# A nanobody against a Colwellia DUF5335 protein

An arginine sits between two prolines at the tail end of the target, a DUF5335 family protein from an unclassified Colwellia (possibly one domain of it). The binding site combines this tail with a helical face and nearby strands and loops.

Target: MTKYEIEPFNWQYLLNQLSIELENKTIHVEIIGESIGDLFKARDMTLIELIYDNKKDTVKIVCDHLVHLIKSPLTISFQQDQGVMNAIEILDDNVKKNVVKFKDPFLVPRP

Starting nanobody: QVQLVESGGGLVQTGGSLRLSCAASGRPTYNDTYGWFRQAPGKEREFVSSIQPWVDSKFYANSVKGRFTISRDNAKNTVYLQMNSLKAEDTAVYYCAAVQSVPISNKTLNFHFYWGQGTQVTVSS

Computed backbone of the complex, before any changes:
């Protein structure tokens, strides 16, 4: 599994593109602490919206049973395995990893 | 704008073969990733195969390895999926997909995802 870090200038555009592709698709959300492992896990959520609001510097993840806000993200990376992009990792300002895993993966773009 | 048009689907018996084609039009980016996905009734869409020309790599889902082959004809801007030894579980709508990398600056890229409308493959026993 490898990561591709998205440049901050691109966060809004690329998350909006992913949000369109993932709308009404099944996702899993995990929050992983820097030292203490799994802090939160939600499985089989239906994604409604995934956006970066550059005015508030906030990632918003809206699912059918969860609304998750990530303020002041430090990095946003997609994760790939065996030729598909199957997750986005958002590192927040408390150094927690917020991982959104896709059940329906995407093609990996050329860097 | 890129458009993807699939063809070559149809009805075939178990053990048979089909070759799917995906013609790309618009601003073709021959070095970008293309691939195939499929969706059977009542199931989520799943990855089948992809080709990454910029690293000269091809990828296959485990369920199709050894039976399906992805290939590309750059002159025709067309991607193919050769499907051999077809099984009933291969019955699905097959979608061509592409992801175009668009430079914004020397260090920054945007991505555009494209999907075809799909072509039906039905494998009867």
């Amino acid at each position: 599994m490898t990561k591709y870090e998205i440049e901050p200038f691109n966060w809004q555009y690329l998350l909006n593109q992913l949000s369109i592709e993932l709308e009404n698709k099944t996702i899993h959300v995990e929050i992983i602490g820097e030292s203490i492992g799994d802090l939160f896990k939600a499985r089989d959520m239906t994604l409604i919206e995934l956006i970066y609001d550059n005015k508030k510097d906030t990632v918003k993840i809206v699912c059918d049973h969860l609304v998750h806000l990530i303020k002041s993200p430090l990095t946003i990376s997609f994760q790939q395995d065996q030729g598909v992009m199957n997750a986005i990792e958002i590192l927040d300002d408390n150094v927690k990893k917020n991982v959104v895993k896709f059940k329906d993966p995407f093609l990996v773009p050329r860097p | 704008q890129v458009q993807l048009v699939e063809s070559g689907g149809g009805l075939v018996q178990t053990g048979g073969s089909l070759r799917l084609s995906c013609a790309a039009s618009g601003r073709p980016t021959y070095n970008d990733t293309y691939g195939w996905f499929r969706q059977a009734p009542g199931k989520e869409r799943e990855f089948v195969s992809s080709i990454q020309p910029w690293v000269d790599s091809k990828f296959y889902a485990n369920s199709v390895k050894g039976r399906f082959t992805i290939s590309r004809d750059n002159a025709k801007n067309t991607v193919y999926l050769q499907m051999n030894s077809l099984k009933a579980e291969d019955t699905a709508v097959y979608y061509c997909a592409a992801v175009q990398s668009v430079p914004i600056s020397n260090k920054t890229l945007n991505f555009h995802f494209y999907w075809g409308q799909g072509t039906q493959v039905t494998v009867s026993s």

Structures and outcomes here are computed, not measured: each effect reflects how a model rates the interface it predicts. Numbering is sequential along each chain, and mutations always refer to the binder. Each candidate is made from the running best and compared with it.

## The helical face and the tail

What happens with T33F in CDR1 and F111I in CDR3?

Prediction: The modelled interaction gets much weaker, and no reliable pose emerges. Binder T33 normally meets the target's L107 and hydrogen-bonds to its V108 backbone, while binder F111 nestles among target Y4, L14, F78 and P109. Phenylalanine lacks threonine's hydroxyl, and isoleucine may underfill that pocket.

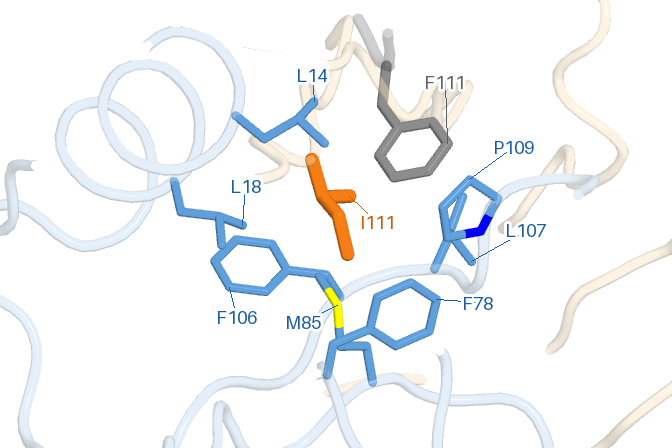
F111I laid onto the earlier pose near target L14, F78 and P109, with the old side chain gray, the new one orange and target residues blue. Dashes in these pictures mark polar contacts in a single prediction; the text follows the consensus of the predictions, so the two can differ.

How does the design fare with N31S in CDR1 and W54S in CDR2?

Prediction: The pair is predicted to diminish binding. Binder N31 rests against target R110, and W54 covers target R110 and P111. S31 only grazes the arginine, S54 has no lasting contact, and binder D32 loses its salt bridge to R110. Serines probably offer this tail too little surface.

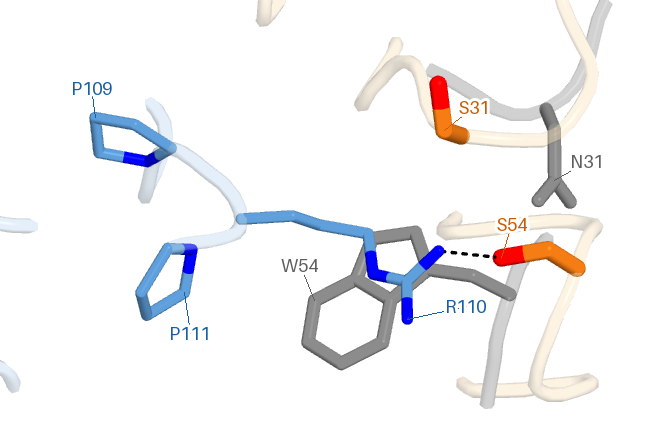
W54S and N31S beside target P109, R110 and P111.

What about G35R in CDR1 with F113H in CDR3?

Prediction: Modelled binding drops sharply, leaving the pose uncertain. Binder G35 lies just within reach of target L107, where arginine may not fit. Binder F113 leans on target L18 and E21, and the more polar histidine may suit the leucine less.

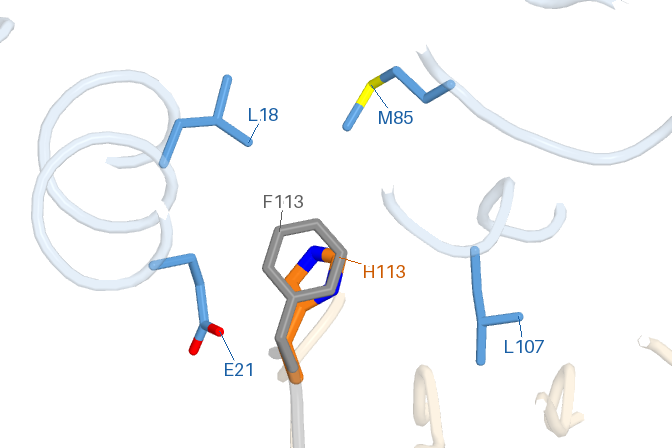
F113H laid onto the earlier pose near target L18 and E21.

## The CDR2 face

What follows from S50G and F59V, both in CDR2?

Prediction: A large loss of binding is expected, with no dependable pose. Binder S50 only brushes target G83 and L107, whereas F59 lies against target Q82 and G83. A flat ring can cover the backbone exposed at a glycine; valine may fall short.

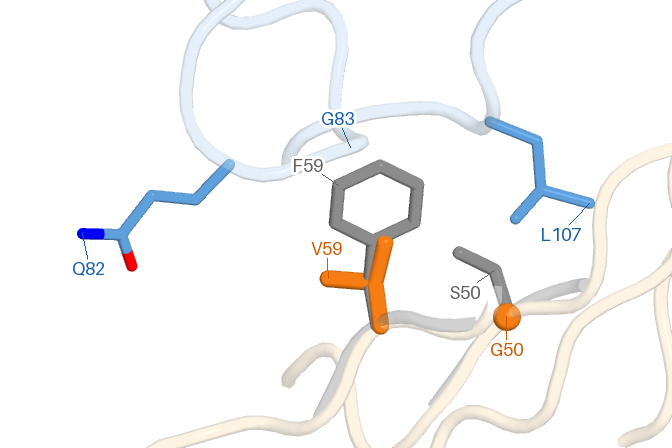
F59V and S50G laid onto the earlier pose near target Q82, G83 and L107.

And N31D in CDR1 with S50K in CDR2?

Prediction: The modelled interaction becomes far weaker, and the binder cannot be placed with confidence. Aspartate looks compatible with target R110, which N31 touches. Lysine, however, brings a long, charged side chain toward target G83 and L107, a plausible but unisolated cause.

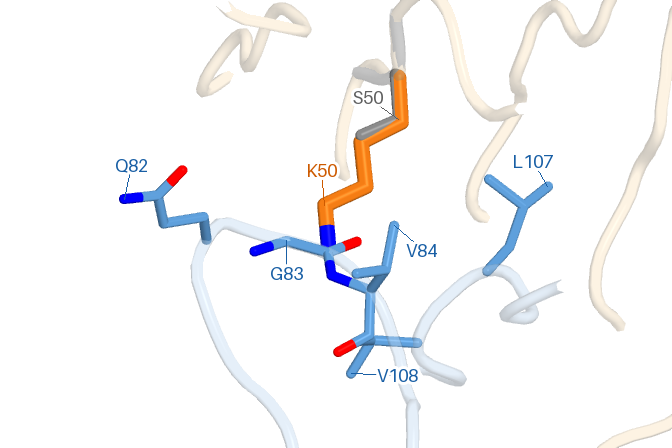
S50K laid onto the earlier pose near target G83, V84 and L107.

## Around the target's R110 and L14

What do D32E in CDR1 and F111A in CDR3 do?

Prediction: They are predicted to diminish binding greatly, and no trustworthy pose results. Glutamate keeps the charge that pairs binder D32 with target R110, though at longer reach. Alanine removes the ring held between target L14, F78 and P109, probably leaving a cavity.

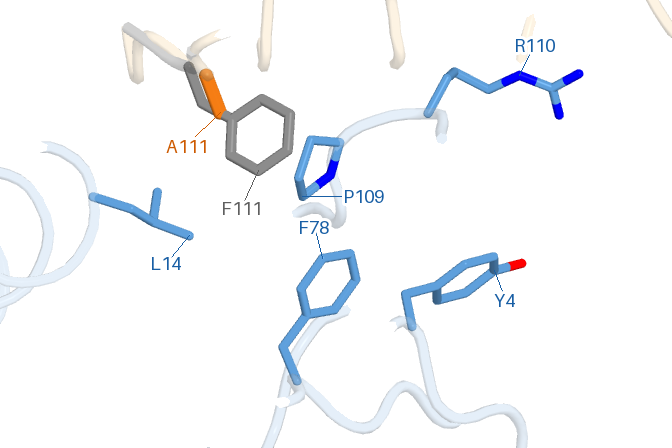
F111A with target Y4, L14, F78 and P109.

How about N31E in CDR1 and F111Y in CDR3?

Prediction: The modelled interaction gets stronger, making this the running best. Binder E31 keeps the contact with target R110 and offers a complementary charge. Y111 retains target L14 and P109 but trades Y4 and F78 for N10 and Y13, perhaps because its hydroxyl prefers more polar surroundings. Neither mutation can be credited alone.

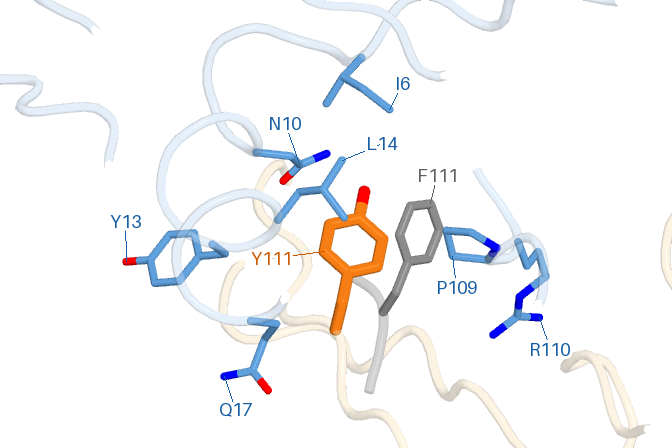
F111Y among target N10, Y13, L14 and P109.

What comes of W54S in CDR2 with N110D in CDR3?

Prediction: Modelled binding falls steeply. Binder W54 now spans target V108 through P111, and binder N110 rests on target Y13. Neither replacement holds a steady contact, the pose shifts, and binder D32's salt bridge to target R110 breaks. Both candidates with W54S lose ground, suggesting that the broad indole helps hold the tail.

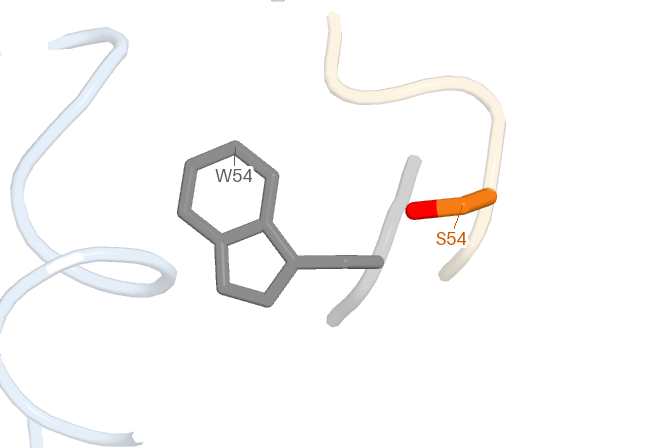
W54S with the old binder laid onto the new pose, where no target residue is close enough to draw.

What if S50G in CDR2 accompanies the CDR3 reversion Y111F?

Prediction: This is expected to diminish binding. Binder F111 returns to target Y4 and F78, leaving N10 and Y13, while G50 gives up serine's faint contact with target G83 and L107. The result fits a preference for tyrosine, although glycine might also loosen CDR2.

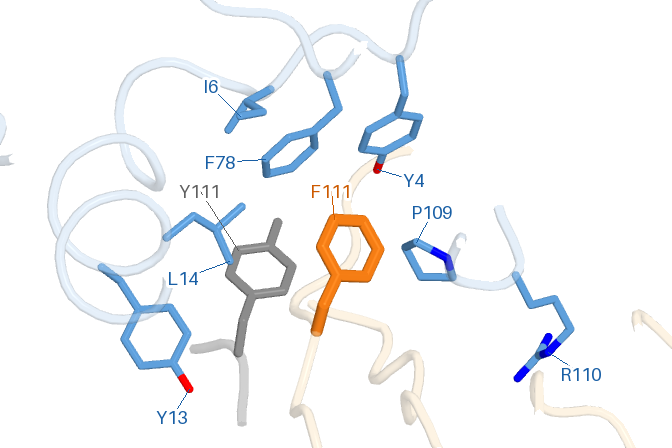
Y111F among target Y4, L14, F78 and P109.

## The target's L107 and the CDR3 loop

Where do Y34W in CDR1 and A97G in CDR3 lead?

Prediction: The modelled interaction gets weaker. Binder position 34 only skims target L107 with either ring. Binder A97 presses against that leucine, but glycine hardly reaches it. Losing the methyl group may outweigh new hydrogen bonds from CDR2 to target Q80 and G83.

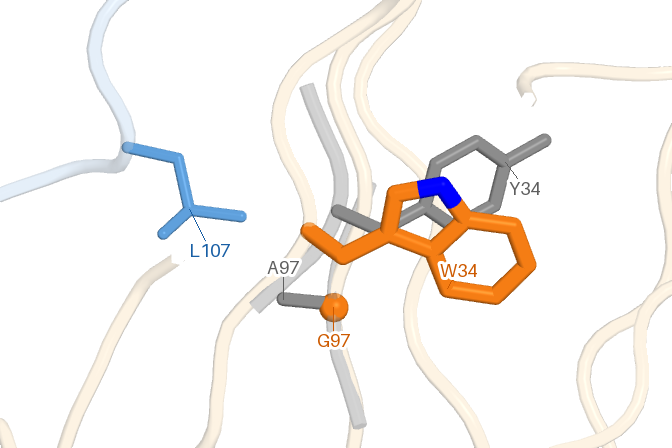
A97G and Y34W beside target L107.

What is the effect of D32N in CDR1 and L109Y in CDR3?

Prediction: Binding is predicted to diminish. Binder Y109 keeps leucine's backbone hydrogen bond to target N10 and adds packing there. Neutral N32, however, cannot make aspartate's salt bridge to target R110, and binder S101's backbone loses its hydrogen bond to that arginine. A looser hold on the tail may be responsible.

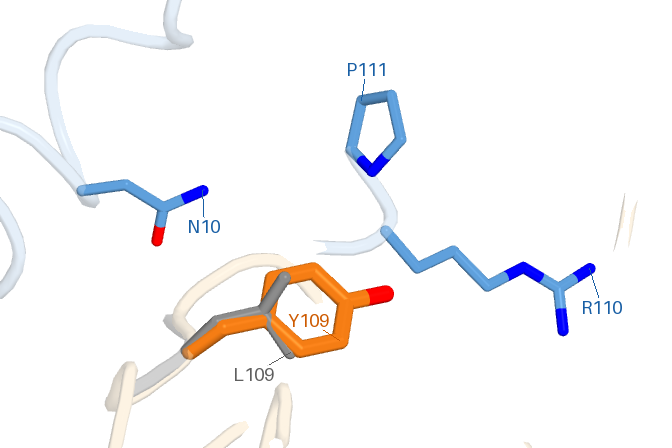
L109Y near target N10, R110 and P111.

How do L109F and Y111W, both in CDR3, turn out?

Prediction: Together they are predicted to boost binding, and this candidate becomes the running best, retaining E31. Binder F109 preserves the backbone hydrogen bond to target N10 and adds packing on N10 and L14. W111 leaves target N10 and Y13, keeps L14 and P109, and reaches L18, F78 and M85. Fuller hydrophobic packing is the likely benefit, though the mutations cannot be separated. The salt bridge to target R110 now comes from binder E31 instead of D32.

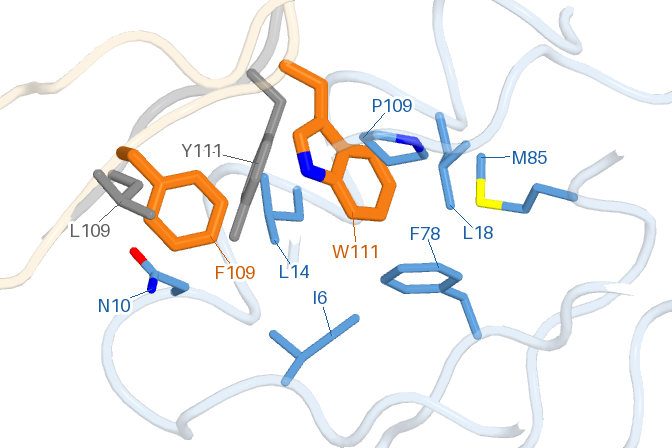
Y111W and L109F among target N10, L14, L18, F78, M85 and P109.

What happens with G35F in CDR1 and K107V in CDR3?

Prediction: The modelled interaction gets far weaker, with no convincing pose. Binder K107 lies against target F9, which the shorter valine may miss. Phenylalanine, like arginine earlier, adds bulk at binder G35 beside target L107, so crowding is a reasonable suspicion.

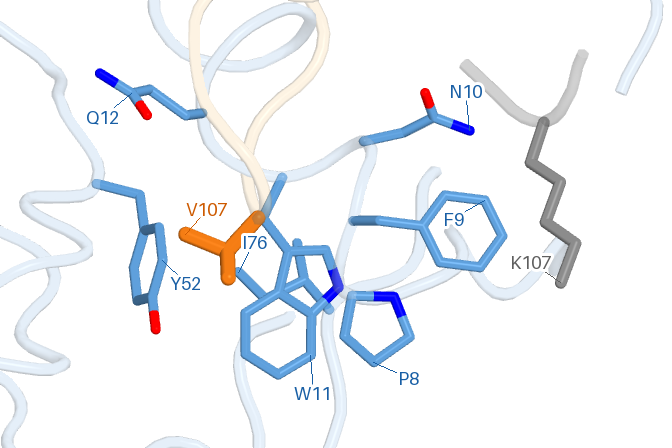
K107V laid onto the earlier pose near target P8, F9 and N10.

And V99H with T108F, both in CDR3?

Prediction: A large drop in binding is computed. Binder H99 keeps valine's contacts with target L107 and P109 and adds a hydrogen bond to the L107 backbone. F108 touches target F9 and Y13, as threonine does. These contacts do not explain the drop, although binder E44's salt bridge to target K103 and Q52's hydrogen bond to target Q80 disappear.

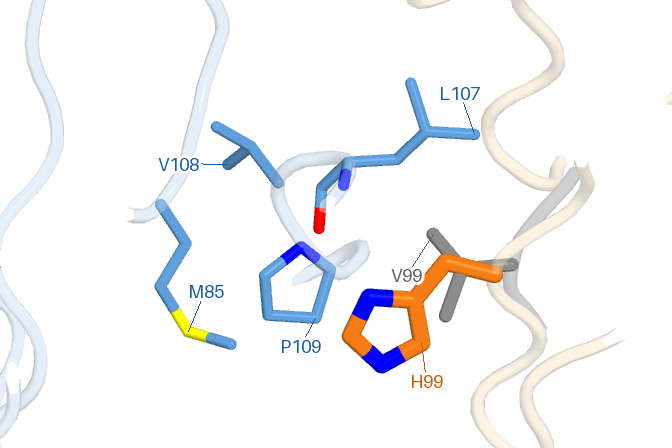
V99H beside target L107, V108 and P109.

## The polar rim

What do S50D in CDR2 and S101T in CDR3 bring?

Prediction: They are expected to diminish binding severely. Binder D50 goes beyond serine's light touch, meeting target L107 and forming a salt bridge with R110. But T101 loses serine's hydrogen bond to the target R110 backbone, binder E31 stops packing on that arginine, and T33 loses its bond to target V108. The new charge pair may come at the cost of the tail's fit.

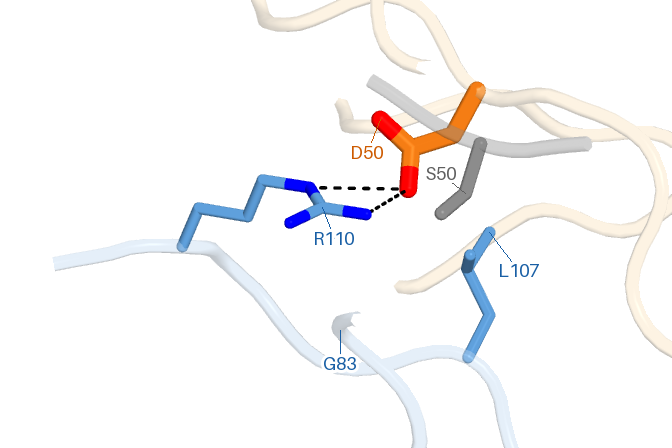
S50D with target G83, L107 and R110.

How does CDR3 respond to F109N and N110T?

Prediction: The modelled interaction weakens. Binder N109 keeps the backbone hydrogen bond to target N10 and adds another, but gives up phenylalanine's packing on N10 and L14. T110 only brushes target Y13, on which asparagine rests. The extra polar bond apparently cannot repay the lost surface.

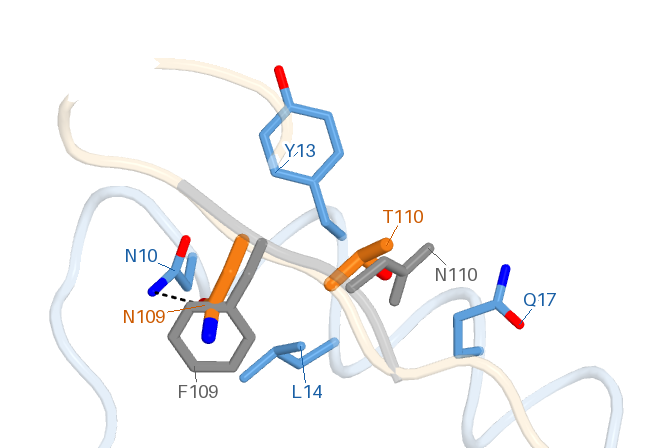
F109N and N110T beside target N10, Y13, L14 and Q17.

What results from S50T and Q52R in CDR2?

Prediction: Modelled binding is much diminished. Binder T50 sits closer to target G83 than serine does. R52 keeps glutamine's hydrogen bond to target Q80 and contact with V108, and also reaches G83. Binder W54 loses target V108, and E44 loses its salt bridge to target K103. Crowding is possible, but the contacts give no clear explanation.

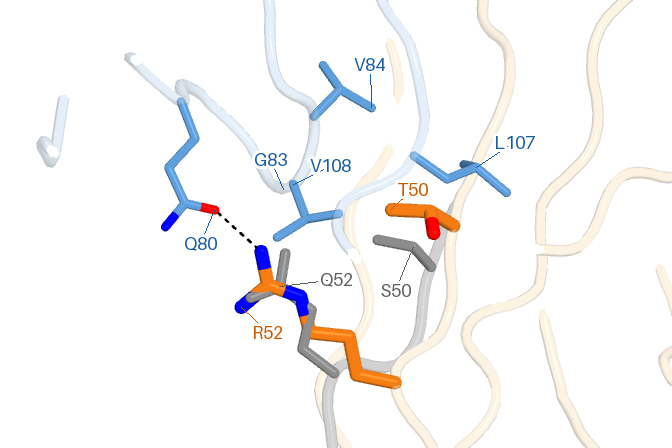
Q52R and S50T near target Q80, G83 and V108.

## What this target wants

The best design overall carries N31E, L109F and F111W. Its modelled interface is confident, and it is predicted to bind far better than the start.

Final nanobody: QVQLVESGGGLVQTGGSLRLSCAASGRPTYEDTYGWFRQAPGKEREFVSSIQPWVDSKFYANSVKGRFTISRDNAKNTVYLQMNSLKAEDTAVYYCAAVQSVPISNKTFNWHFYWGQGTQVTVSS

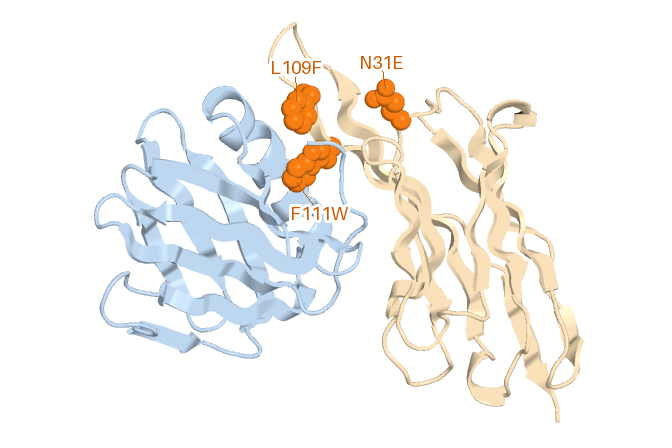
The final complex, with the target pale blue, the binder pale orange and side chains that differ from the start as orange spheres.

Since mutations come in pairs, preferences at single positions remain inferences. The predictions favor a large aromatic at binder position 111, with tryptophan filling the pocket of target L14, L18, F78, M85 and P109, and phenylalanine at binder 109 covering target N10 and L14.

Along the target's tail, they favor binder W54 across V108 to P111, acidic residues at binder 31 and 32 near R110, and T33 and S101 for hydrogen bonds to the target backbone. Compact A97 and V99 on the binder suit target L107, while binder F59 covers target Q82 and G83.

They disfavor small side chains at binder 54 and 111, bulk at 35, and every tested replacement of S50. A new hydrogen bond or salt bridge is no guarantee of stronger predicted binding, especially when existing packing is lost.